# Side-chain choices in an antibody against a chagasin-like protein

A tyrosine in a loop of the target stands out at this binding site: it lies beside a histidine, and both chains of the starting antibody rest against it. The target is a proteinase inhibitor I42 chagasin domain-containing protein from Chitinophaga, and the binder is an antibody Fv. Every structure and effect on binding described here comes from a prediction model, not from a laboratory measurement.

Target sequence: MEVEVKEIKVGTSLPIILPGLGTAGFQWFFKADTEDFIDIKPYHYTVDSMLQQAGNSNDDVFLITGKAPGLTNVTFEQRRVWEKDGVAINTKNLAITVV

Starting design: VH: EVQLVESGGGLVQPGGSLRLSCAASGFTFSDYQMNWVRQAPGKGLEWVGEILTKAKNYTTHYAESVKGRFTISRDDSKNSLYLQMNSLKTEDTAVYYCARAFNVPKKKKKKEERENPWGQGTTVTVSS VL: DIVMTQTPLSLSVTPGQPASISCKSSQSLQIFENINALNWVLQKPGQSPQRLIYEASKRDSGVPDRFSGSGSGTDFTLKISRVEAEDVGVYYCMQNILPITFGQGTKLEIK

The predicted pose of the binder on its target:
Amino acid sequence: MEVEVKEIKVGTSLPIILPGLGTAGFQWFFKADTEDFIDIKPYHYTVDSMLQQAGNSNDDVFLITGKAPGLTNVTFEQRRVWEKDGVAINTKNLAITVV
Amino acid sequence: EVQLVESGGGLVQPGGSLRLSCAASGFTFSDYQMNWVRQAPGKGLEWVGEILTKAKNYTTHYAESVKGRFTISRDDSKNSLYLQMNSLKTEDTAVYYCARAFNVPKKKKKKEERENPWGQGTTVTVSS
Amino acid sequence: DIVMTQTPLSLSVTPGQPASISCKSSQSLQIFENINALNWVLQKPGQSPQRLIYEASKRDSGVPDRFSGSGSGTDFTLKISRVEAEDVGVYYCMQNILPITFGQGTKLEIK
Repeated sequence: MEVEVKEIKVGTSLPIILPGLGTAGFQWFFKADTEDFIDIKPYHYTVDSMLQQAGNSNDDVFLITGKAPGLTNVTFEQRRVWEKDGVAINTKNLAITVV
Repeated sequence: EVQLVESGGGLVQPGGSLRLSCAASGFTFSDYQMNWVRQAPGKGLEWVGEILTKAKNYTTHYAESVKGRFTISRDDSKNSLYLQMNSLKTEDTAVYYCARAFNVPKKKKKKEERENPWGQGTTVTVSS
Repeated sequence: DIVMTQTPLSLSVTPGQPASISCKSSQSLQIFENINALNWVLQKPGQSPQRLIYEASKRDSGVPDRFSGSGSGTDFTLKISRVEAEDVGVYYCMQNILPITFGQGTKLEIK
């Protein structure tokens, strides 16, 4: 399991691009250890520079915005919507330091 | 030619319900996420909510002012977008517009790309 | 919610002269390096709104090049290099990070 380490400044955003499988009933869920230092919101618009990284307009994008200095972990899991204890088919783990 | 045509507006009492429709033509409706935006008389624009594509599980998002009372749906086979409005309040009085999402399309050669059409609007009046 | 603040709220301009509208956001709209989730929308009298600018500085199809957008982060500007009679209406800045919010609008008139 790989954890990506990221640093963002207060008031700036970091895009997280994840592969989409919505037509198969999969959805990305996220959980942060705390909401004190970051805000996470979906972003539904494709931009040209994101295409260079992801290459696909079906990808899900989340924006992580720094609210206050601190450290938190964020986990993204791709699971079927109807499975309460389902096993994620994809996982993304982040360690975020806001400065 | 890309067109969006709203209908279903009218006069309704507080606590009542209305269903608005938006008929789309001239583009591949199922490829686009859609929005409802409203404008109270003499006021500015207010986003009401959005509905995403099938690839995004038709996920919806709403402004806090309408959450729990309004429901957005779509029927891709009929090229139609809907807004179900329940528990209407006088502050919901507005012209309601449907609009194609503010996407920057990935595919560069489509003739319909980079247009952001809005419909002509349909008026909802909530009054005793 | 991200609050969008426009100044001025009203503008009176002689035809042929430039106009400038400022929009400030309560949070940075920079979503990627040099990409900002800021749009400009014009509503002409008696008409539906129409988008002019997306990603802070990119003109929508069919928008004359006298319209230009600039800025990043929290500070954005729409400029009209030479105002024409057809430019009258209300200009809104709008951010499209969820939830979508608009500025109060700037009414442009010809004097």

Numbering is sequential along each chain and follows no antibody scheme. Binder residues carry the label VH or VL, and unlabelled residues belong to the target. Each mutant is built on and compared with the reference, the best design so far.

## VH E50N and F102L, VL I31Y and I35H

Together, these substitutions are predicted to weaken binding greatly. In the reference, VH Glu50 hydrogen-bonds to His44, VH Phe102 rests on Tyr45, VL Ile31 meets Tyr43, Met50 and Leu63, and VL Ile35 covers Val47 and Ser49. The mutant cannot be placed reliably, and no single substitution can take the blame.

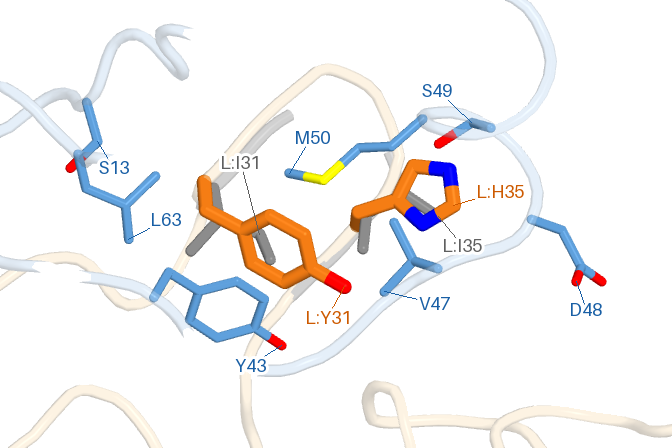
VL I31Y and I35H are overlaid on the reference pose near Tyr43, Val47 and Leu63, with old side chains gray, new ones orange and target residues blue. Dashes in these pictures mark polar contacts in a single prediction; only those that persist from model to model count as bonds in the text.

## VH N57F and N103L

The binder bearing this pair is expected to hold the target about as well as the reference, which stays. VH Phe57 trades the asparagine's hydrogen bond to the Phe26 backbone for wider packing that reaches Gln27 and Val81, and the two effects may cancel. VH residue 103 remains at the edge of contact.

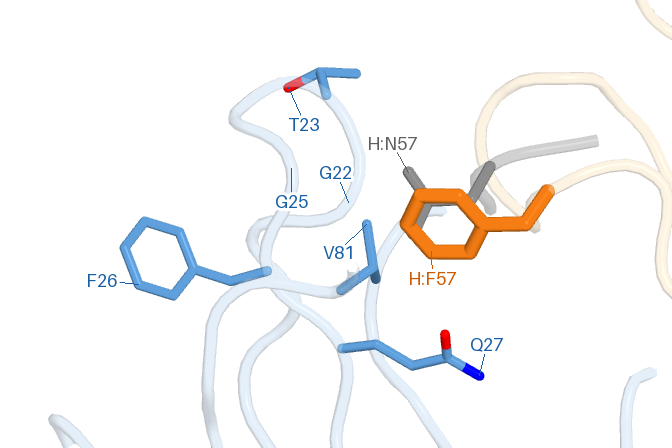
VH N57F is shown with Gly22, Phe26, Gln27 and Val81.

## VH L52Y, VL I31L

Following these substitutions, the modelled complex is less stable. VH Leu52 originally lies against His44. Tyrosine may be too bulky there, or leucine's different branching may fit poorly at VL position 31, but there is no dependable pose to decide between them.

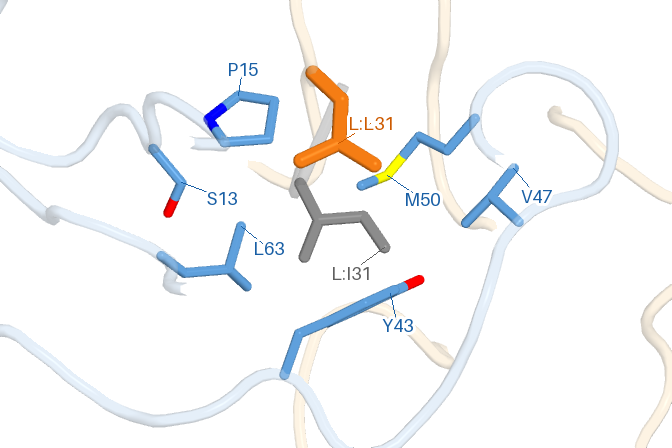
VL I31L is shown with Tyr43, Met50 and Leu63.

## VH L52E and N57S

With VH L52E and N57S, predicted binding deteriorates. The new geometry is uncertain. Glutamate puts a charge where leucine offers His44 a nonpolar surface, and serine may be too short to reach the Phe26 backbone.

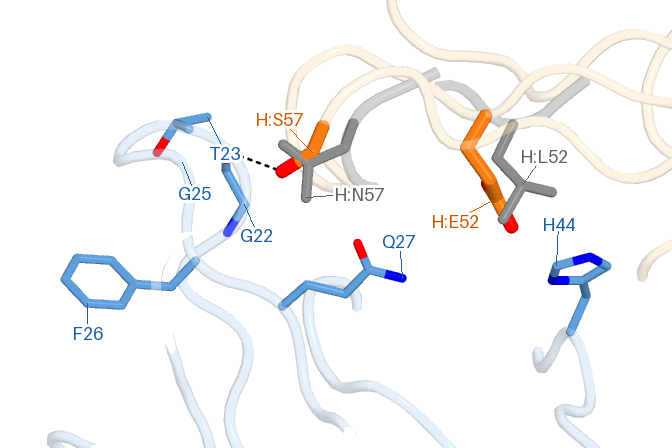
VH N57S and L52E appear with Gly22, Phe26 and His44.

## VL I97M

The computed verdict on VL I97M is that it matters little, and it is not kept. Methionine retains the isoleucine's contact with Leu63 but not with Tyr43, and VH Asn57 loses its bond to Phe26. Neither lost contact seems essential in this setting.

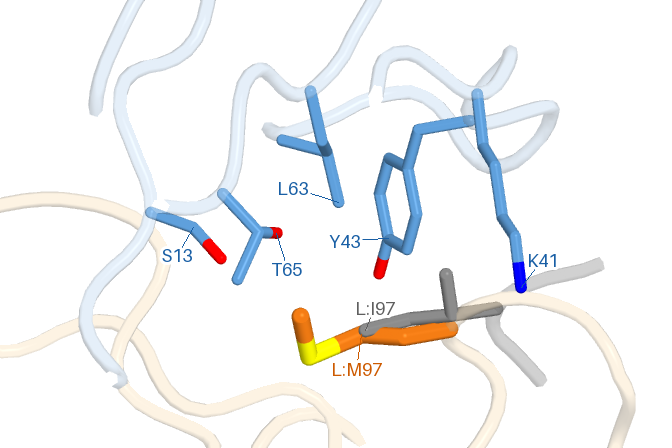
VL I97M is shown with Tyr43 and Leu63.

## VH E50K, VL F32H, E55L and N96L

Set against the reference, this mutant is a far weaker predicted binder, with no trustworthy pose. It reverses the charge beside His44 and alters the packing of VL Phe32 on Pro15, VL Glu55 on Val47 and VL Asn96 on Tyr45. Charged lysine cannot accept a hydrogen bond as glutamate does, which is one plausible cost.

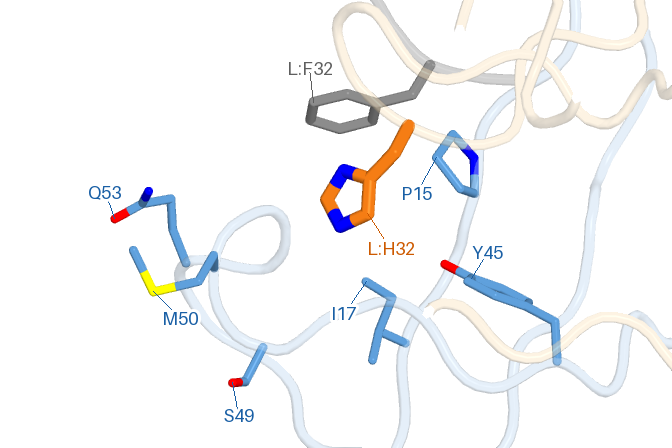
VL F32H appears with Pro15, Ile17 and Gln53.

## VH Q33L and T59L

VH Q33L and T59L are predicted to strengthen binding, and this mutant becomes the reference. VH Leu33 settles against His44, which the glutamine only grazes, and VH Leu59 just reaches Gln27, where threonine has no steady contact. Elsewhere, VH Asn57 gains a bond to the Gly25 backbone and VL Ala37 meets Tyr43. Nonpolar cover for the histidine ring probably helps, although the two leucines are not tested separately.

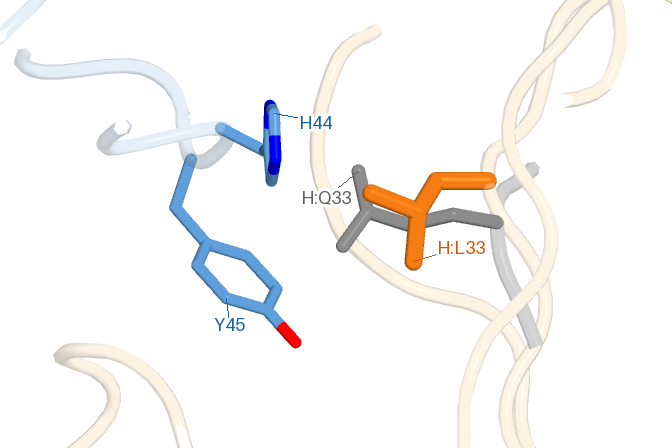
VH Q33L is shown with His44 and Tyr45.

## VH L33W, L52T and L59H, VL A37Y

The binder bearing this set is expected to stick much worse than the reference. The leucines at VH 33 and 52, both against His44, give way to a much larger and a smaller residue, while a ring replaces the VL Ala37 methyl beside Tyr43. Crowding and lost packing are reasonable guesses, since the model finds no convincing arrangement.

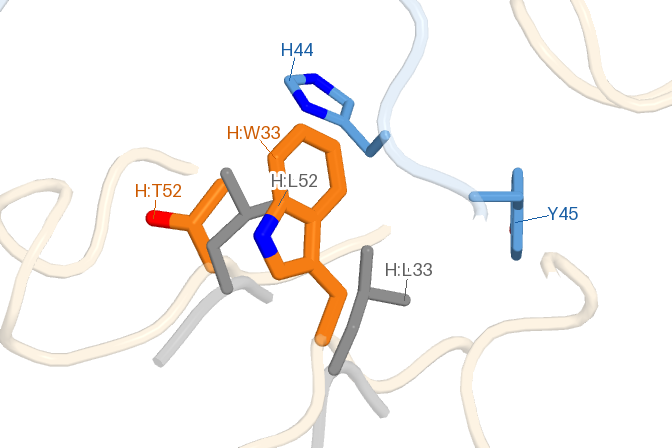
VH L33W and L52T are overlaid on the reference pose beside His44 and Tyr45.

## VH E50D, K54V and L59V, VL I31F

After these substitutions, the computed complex is far less stable and its geometry is unresolved. The reference has VH Lys54 against Ala24 and VL Ile31 against Tyr43 and Leu63, while VH Glu50 and VH Leu59 make only light contact. Phenylalanine may overfill the isoleucine's space, though any of the changes could contribute.

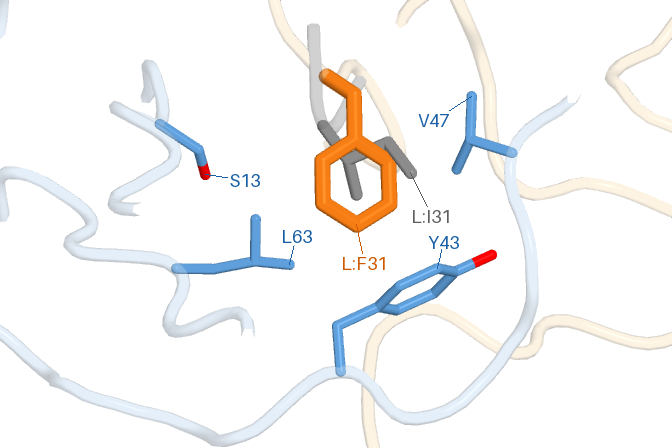
VL I31F is overlaid on the reference pose near Tyr43 and Leu63.

## VH E50D, K54L and L59S, VL I100F

Here predicted binding falls below that of the reference. VH Asp50 hydrogen-bonds to His44, and VL Phe100 reaches His44 while keeping Tyr45. However, VH position 54 loses Ala24, and VH Asn57 loses its bond to Gly25. The gains at the histidine apparently fail to offset costs elsewhere.

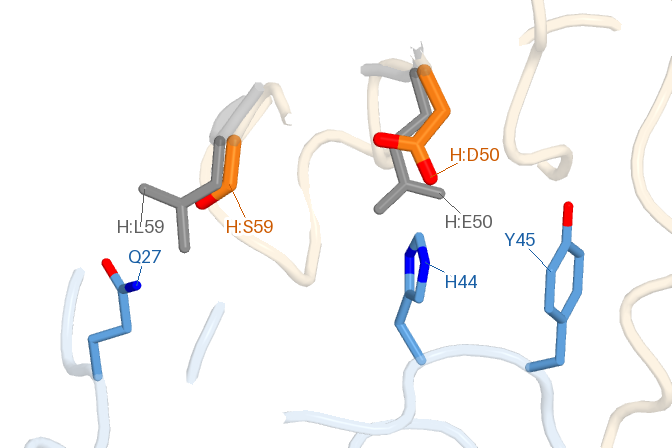
VH E50D and L59S appear with Gln27, His44 and Tyr45.

## VH E113D

The model judges VH E113D detrimental. Neither acid touches the target steadily, so the effect is presumably indirect, perhaps through the shape of CDR-H3. Hydrogen bonds to Tyr43 and Gly11 appear, but VH Asn57 releases the backbone of Gly25 and Phe26, and VL Ala37 leaves Tyr43.

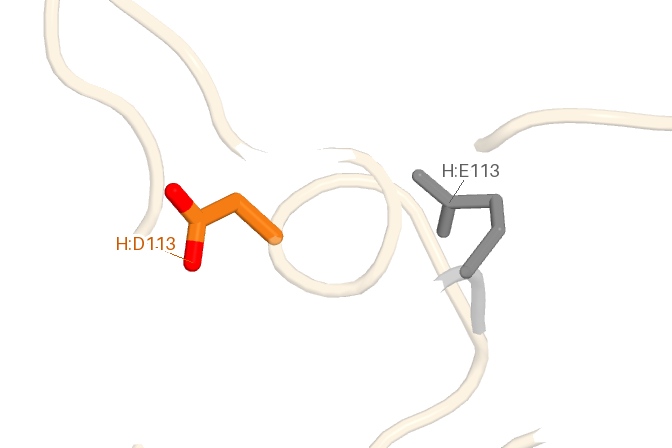
VH E113D is shown with the old binder laid onto the new pose and no target residue near enough to draw.

## VH L33N, VL S28T, I35M and A37V

Compared with the reference, this mutant is a weaker binder in the model. VL Thr28 gains packing on Gly11 and Thr12, VL Met35 extends to Met50, and VL Val37 keeps Tyr43. Against that, VH Asn33 only brushes His44 and VL Ile97 loses Tyr43. The result fits a preference for leucine at VH 33 without proving it.

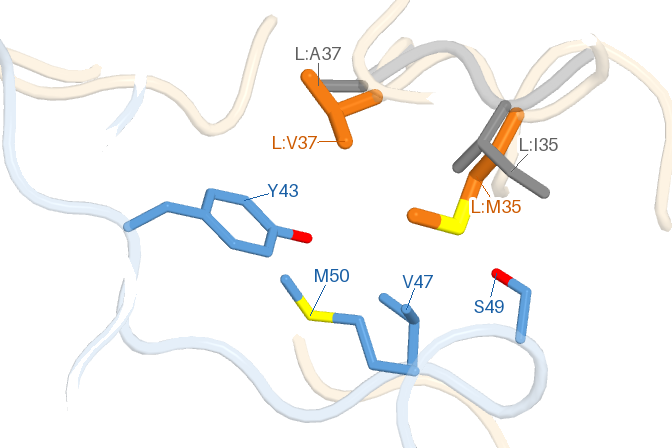
VL I35M and A37V appear with Tyr43, Val47 and Met50.

## VH A55N, A101G and E115K, VL I35Y

This combination is predicted to leave binding about unchanged, and it is not adopted. VL Tyr35 hydrogen-bonds to Tyr43 and spreads over Val47, Ser49 and Met50, while VH Asn55 bonds to Asn58. VH Leu33 shifts from His44 to Tyr45. The contacts alone do not explain why the additions bring no advantage.

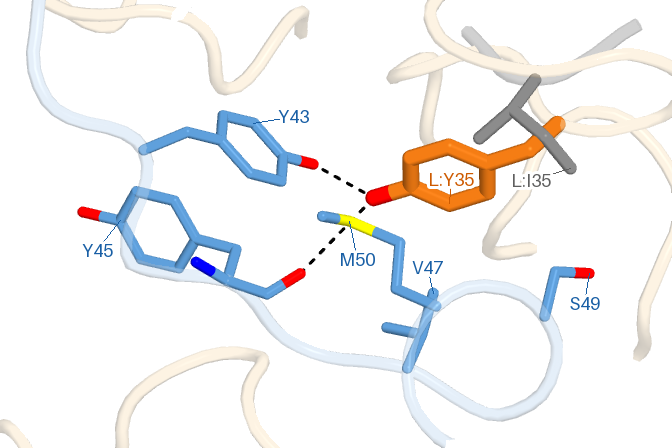
VL I35Y is shown with Tyr43, Val47, Ser49 and Met50.

## VH A55Q, N103P and E113D, VL I35V

The binder bearing these substitutions is expected to grip the target better, and it becomes the reference. VH Pro103 forms a backbone hydrogen bond with Thr46, which the asparagine merely skims. VL Val35 keeps Val47, and VH Gln55 stays in light contact. Elsewhere, VH Leu33 adds Tyr45, VH Pro105 meets Ser57, and VH Arg114 forms a salt bridge with Asp48.

Proline restricts the backbone and may hold CDR-H3 in a useful shape, but its contribution is not isolated. Notice that VH E113D, unfavorable alone, is carried along: its cost may be outweighed or may depend on its neighbors.

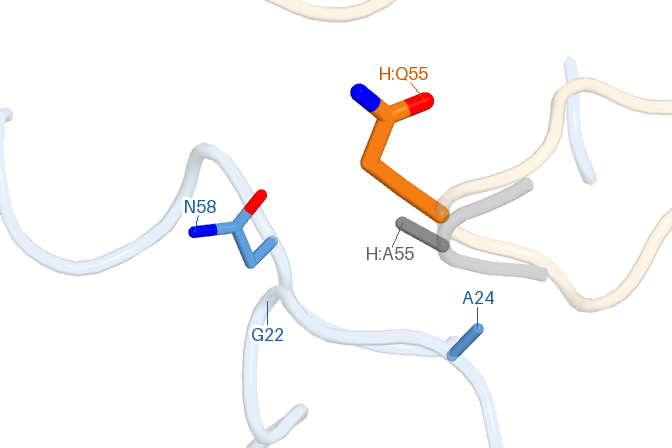
VH A55Q appears with Gly22, Ala24 and Asn58.

## VH A101L

Following VH A101L, the modelled complex is more stable, and the mutant becomes the reference. The alanine lies against Tyr45, yet the leucine has no steady target contact. Instead, VH Glu50 bonds to and packs against His44, and VL Leu98 joins it there. CDR-H3 loses packing on Thr46 and Leu51, along with its Asp48 salt bridge. The larger side chain may repack the antibody itself so that it fits the histidine better.

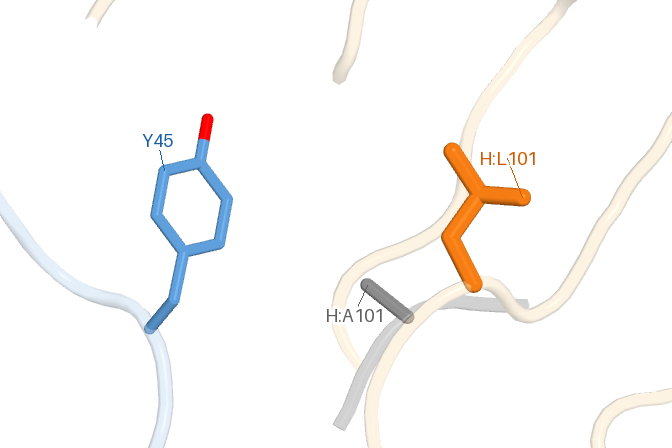
VH A101L is shown with Tyr45.

## VH K106M

With VH K106M, predicted binding holds steady, and the reference stands. Lysine and methionine both only graze Leu51, suggesting a peripheral position. New packing of VH Pro105 on Leu51 and VL Ile97 on Tyr43 brings no clear benefit.

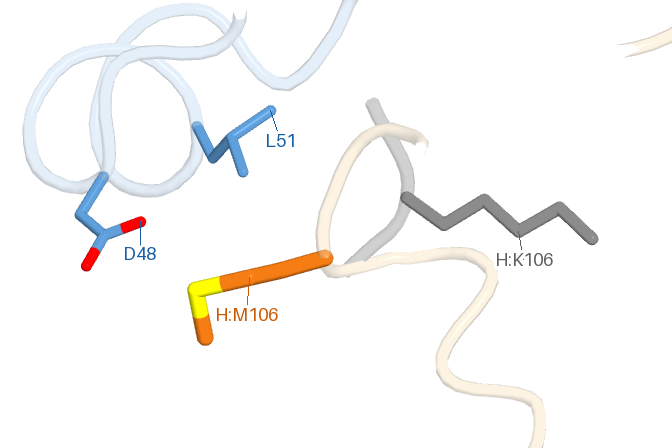
VH K106M appears with Asp48 and Leu51.

## VH E50H and N57D, VL I31L and P99I

The computed verdict on this mutant is strongly unfavorable, and no reliable pose emerges. It replaces VH Glu50, now bonded to His44 and Tyr45, and VH Asn57, bonded to the backbone of Gly25 and Phe26. Aspartate lacks asparagine's hydrogen-bond donor, which may matter, as may the altered branching at VL 31 or the loss of a CDR-L3 proline.

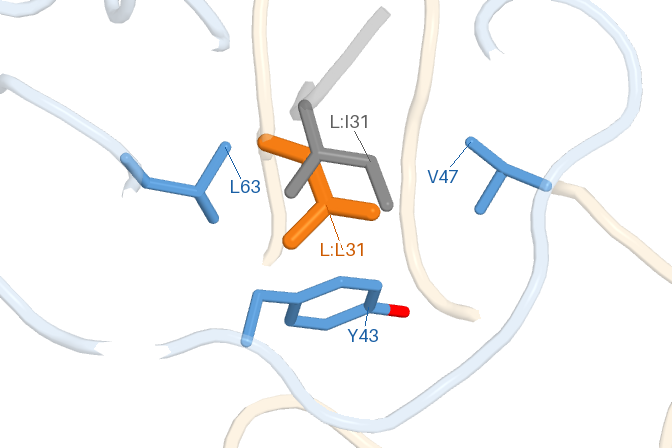
VL I31L is shown with Tyr43, Val47 and Leu63.

## The resulting design

The best design is the VH A101L mutant, which also carries VH Q33L, A55Q, T59L, N103P and E113D, and VL I35V. It is predicted to bind far better than the start, with moderate confidence in the interface.

Final design: VH: EVQLVESGGGLVQPGGSLRLSCAASGFTFSDYLMNWVRQAPGKGLEWVGEILTKQKNYLTHYAESVKGRFTISRDDSKNSLYLQMNSLKTEDTAVYYCARLFPVPKKKKKKEDRENPWGQGTTVTVSS VL: DIVMTQTPLSLSVTPGQPASISCKSSQSLQIFENVNALNWVLQKPGQSPQRLIYEASKRDSGVPDRFSGSGSGTDFTLKISRVEAEDVGVYYCMQNILPITFGQGTKLEIK

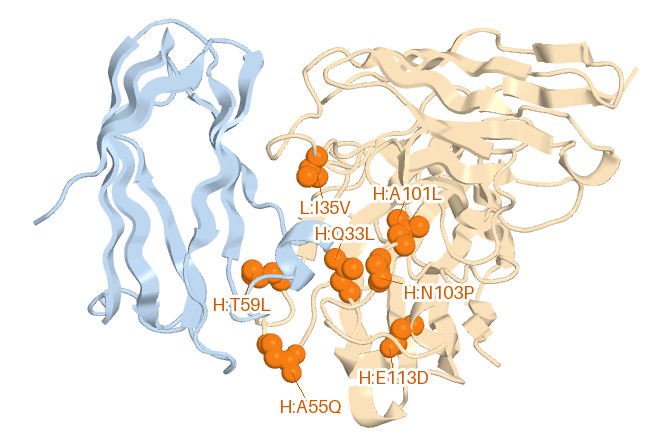
The whole final complex shows the target in pale blue and the binder in pale orange, with side chains that differ from the start as orange spheres.

## What this target wants

The predictions favor a close, largely nonpolar fit around Tyr43, His44 and Tyr45. VH Leu52 and VL Leu98 flank the histidine, while VH Leu33, VH Phe102 and VL Ile100 surround Tyr45. VH Glu50 and VL Asn96 supply hydrogen bonds within this patch. Compact aliphatic residues at VL 31, 35 and 37 suit the surface of Tyr43, Val47 and Leu63, although VL 35 also accommodates tyrosine in one combination.

Around this core, the favored design uses polar partners: VH Asn57 for the Gly25 and Phe26 backbone, the VH Pro103 backbone for Thr46, and VH Lys56 and VL Lys58 for Asp60 and Asp48 respectively. Leucine is favored over alanine at VH 101 even without direct contact.

The predictions argue against replacing VH Glu50, VH Leu52 or VL Ile31. Every mutant that does so fares worse, though always with other substitutions present. They also caution against adding bulk merely to gain contacts, since a wider footprint repeatedly fails to improve predicted binding.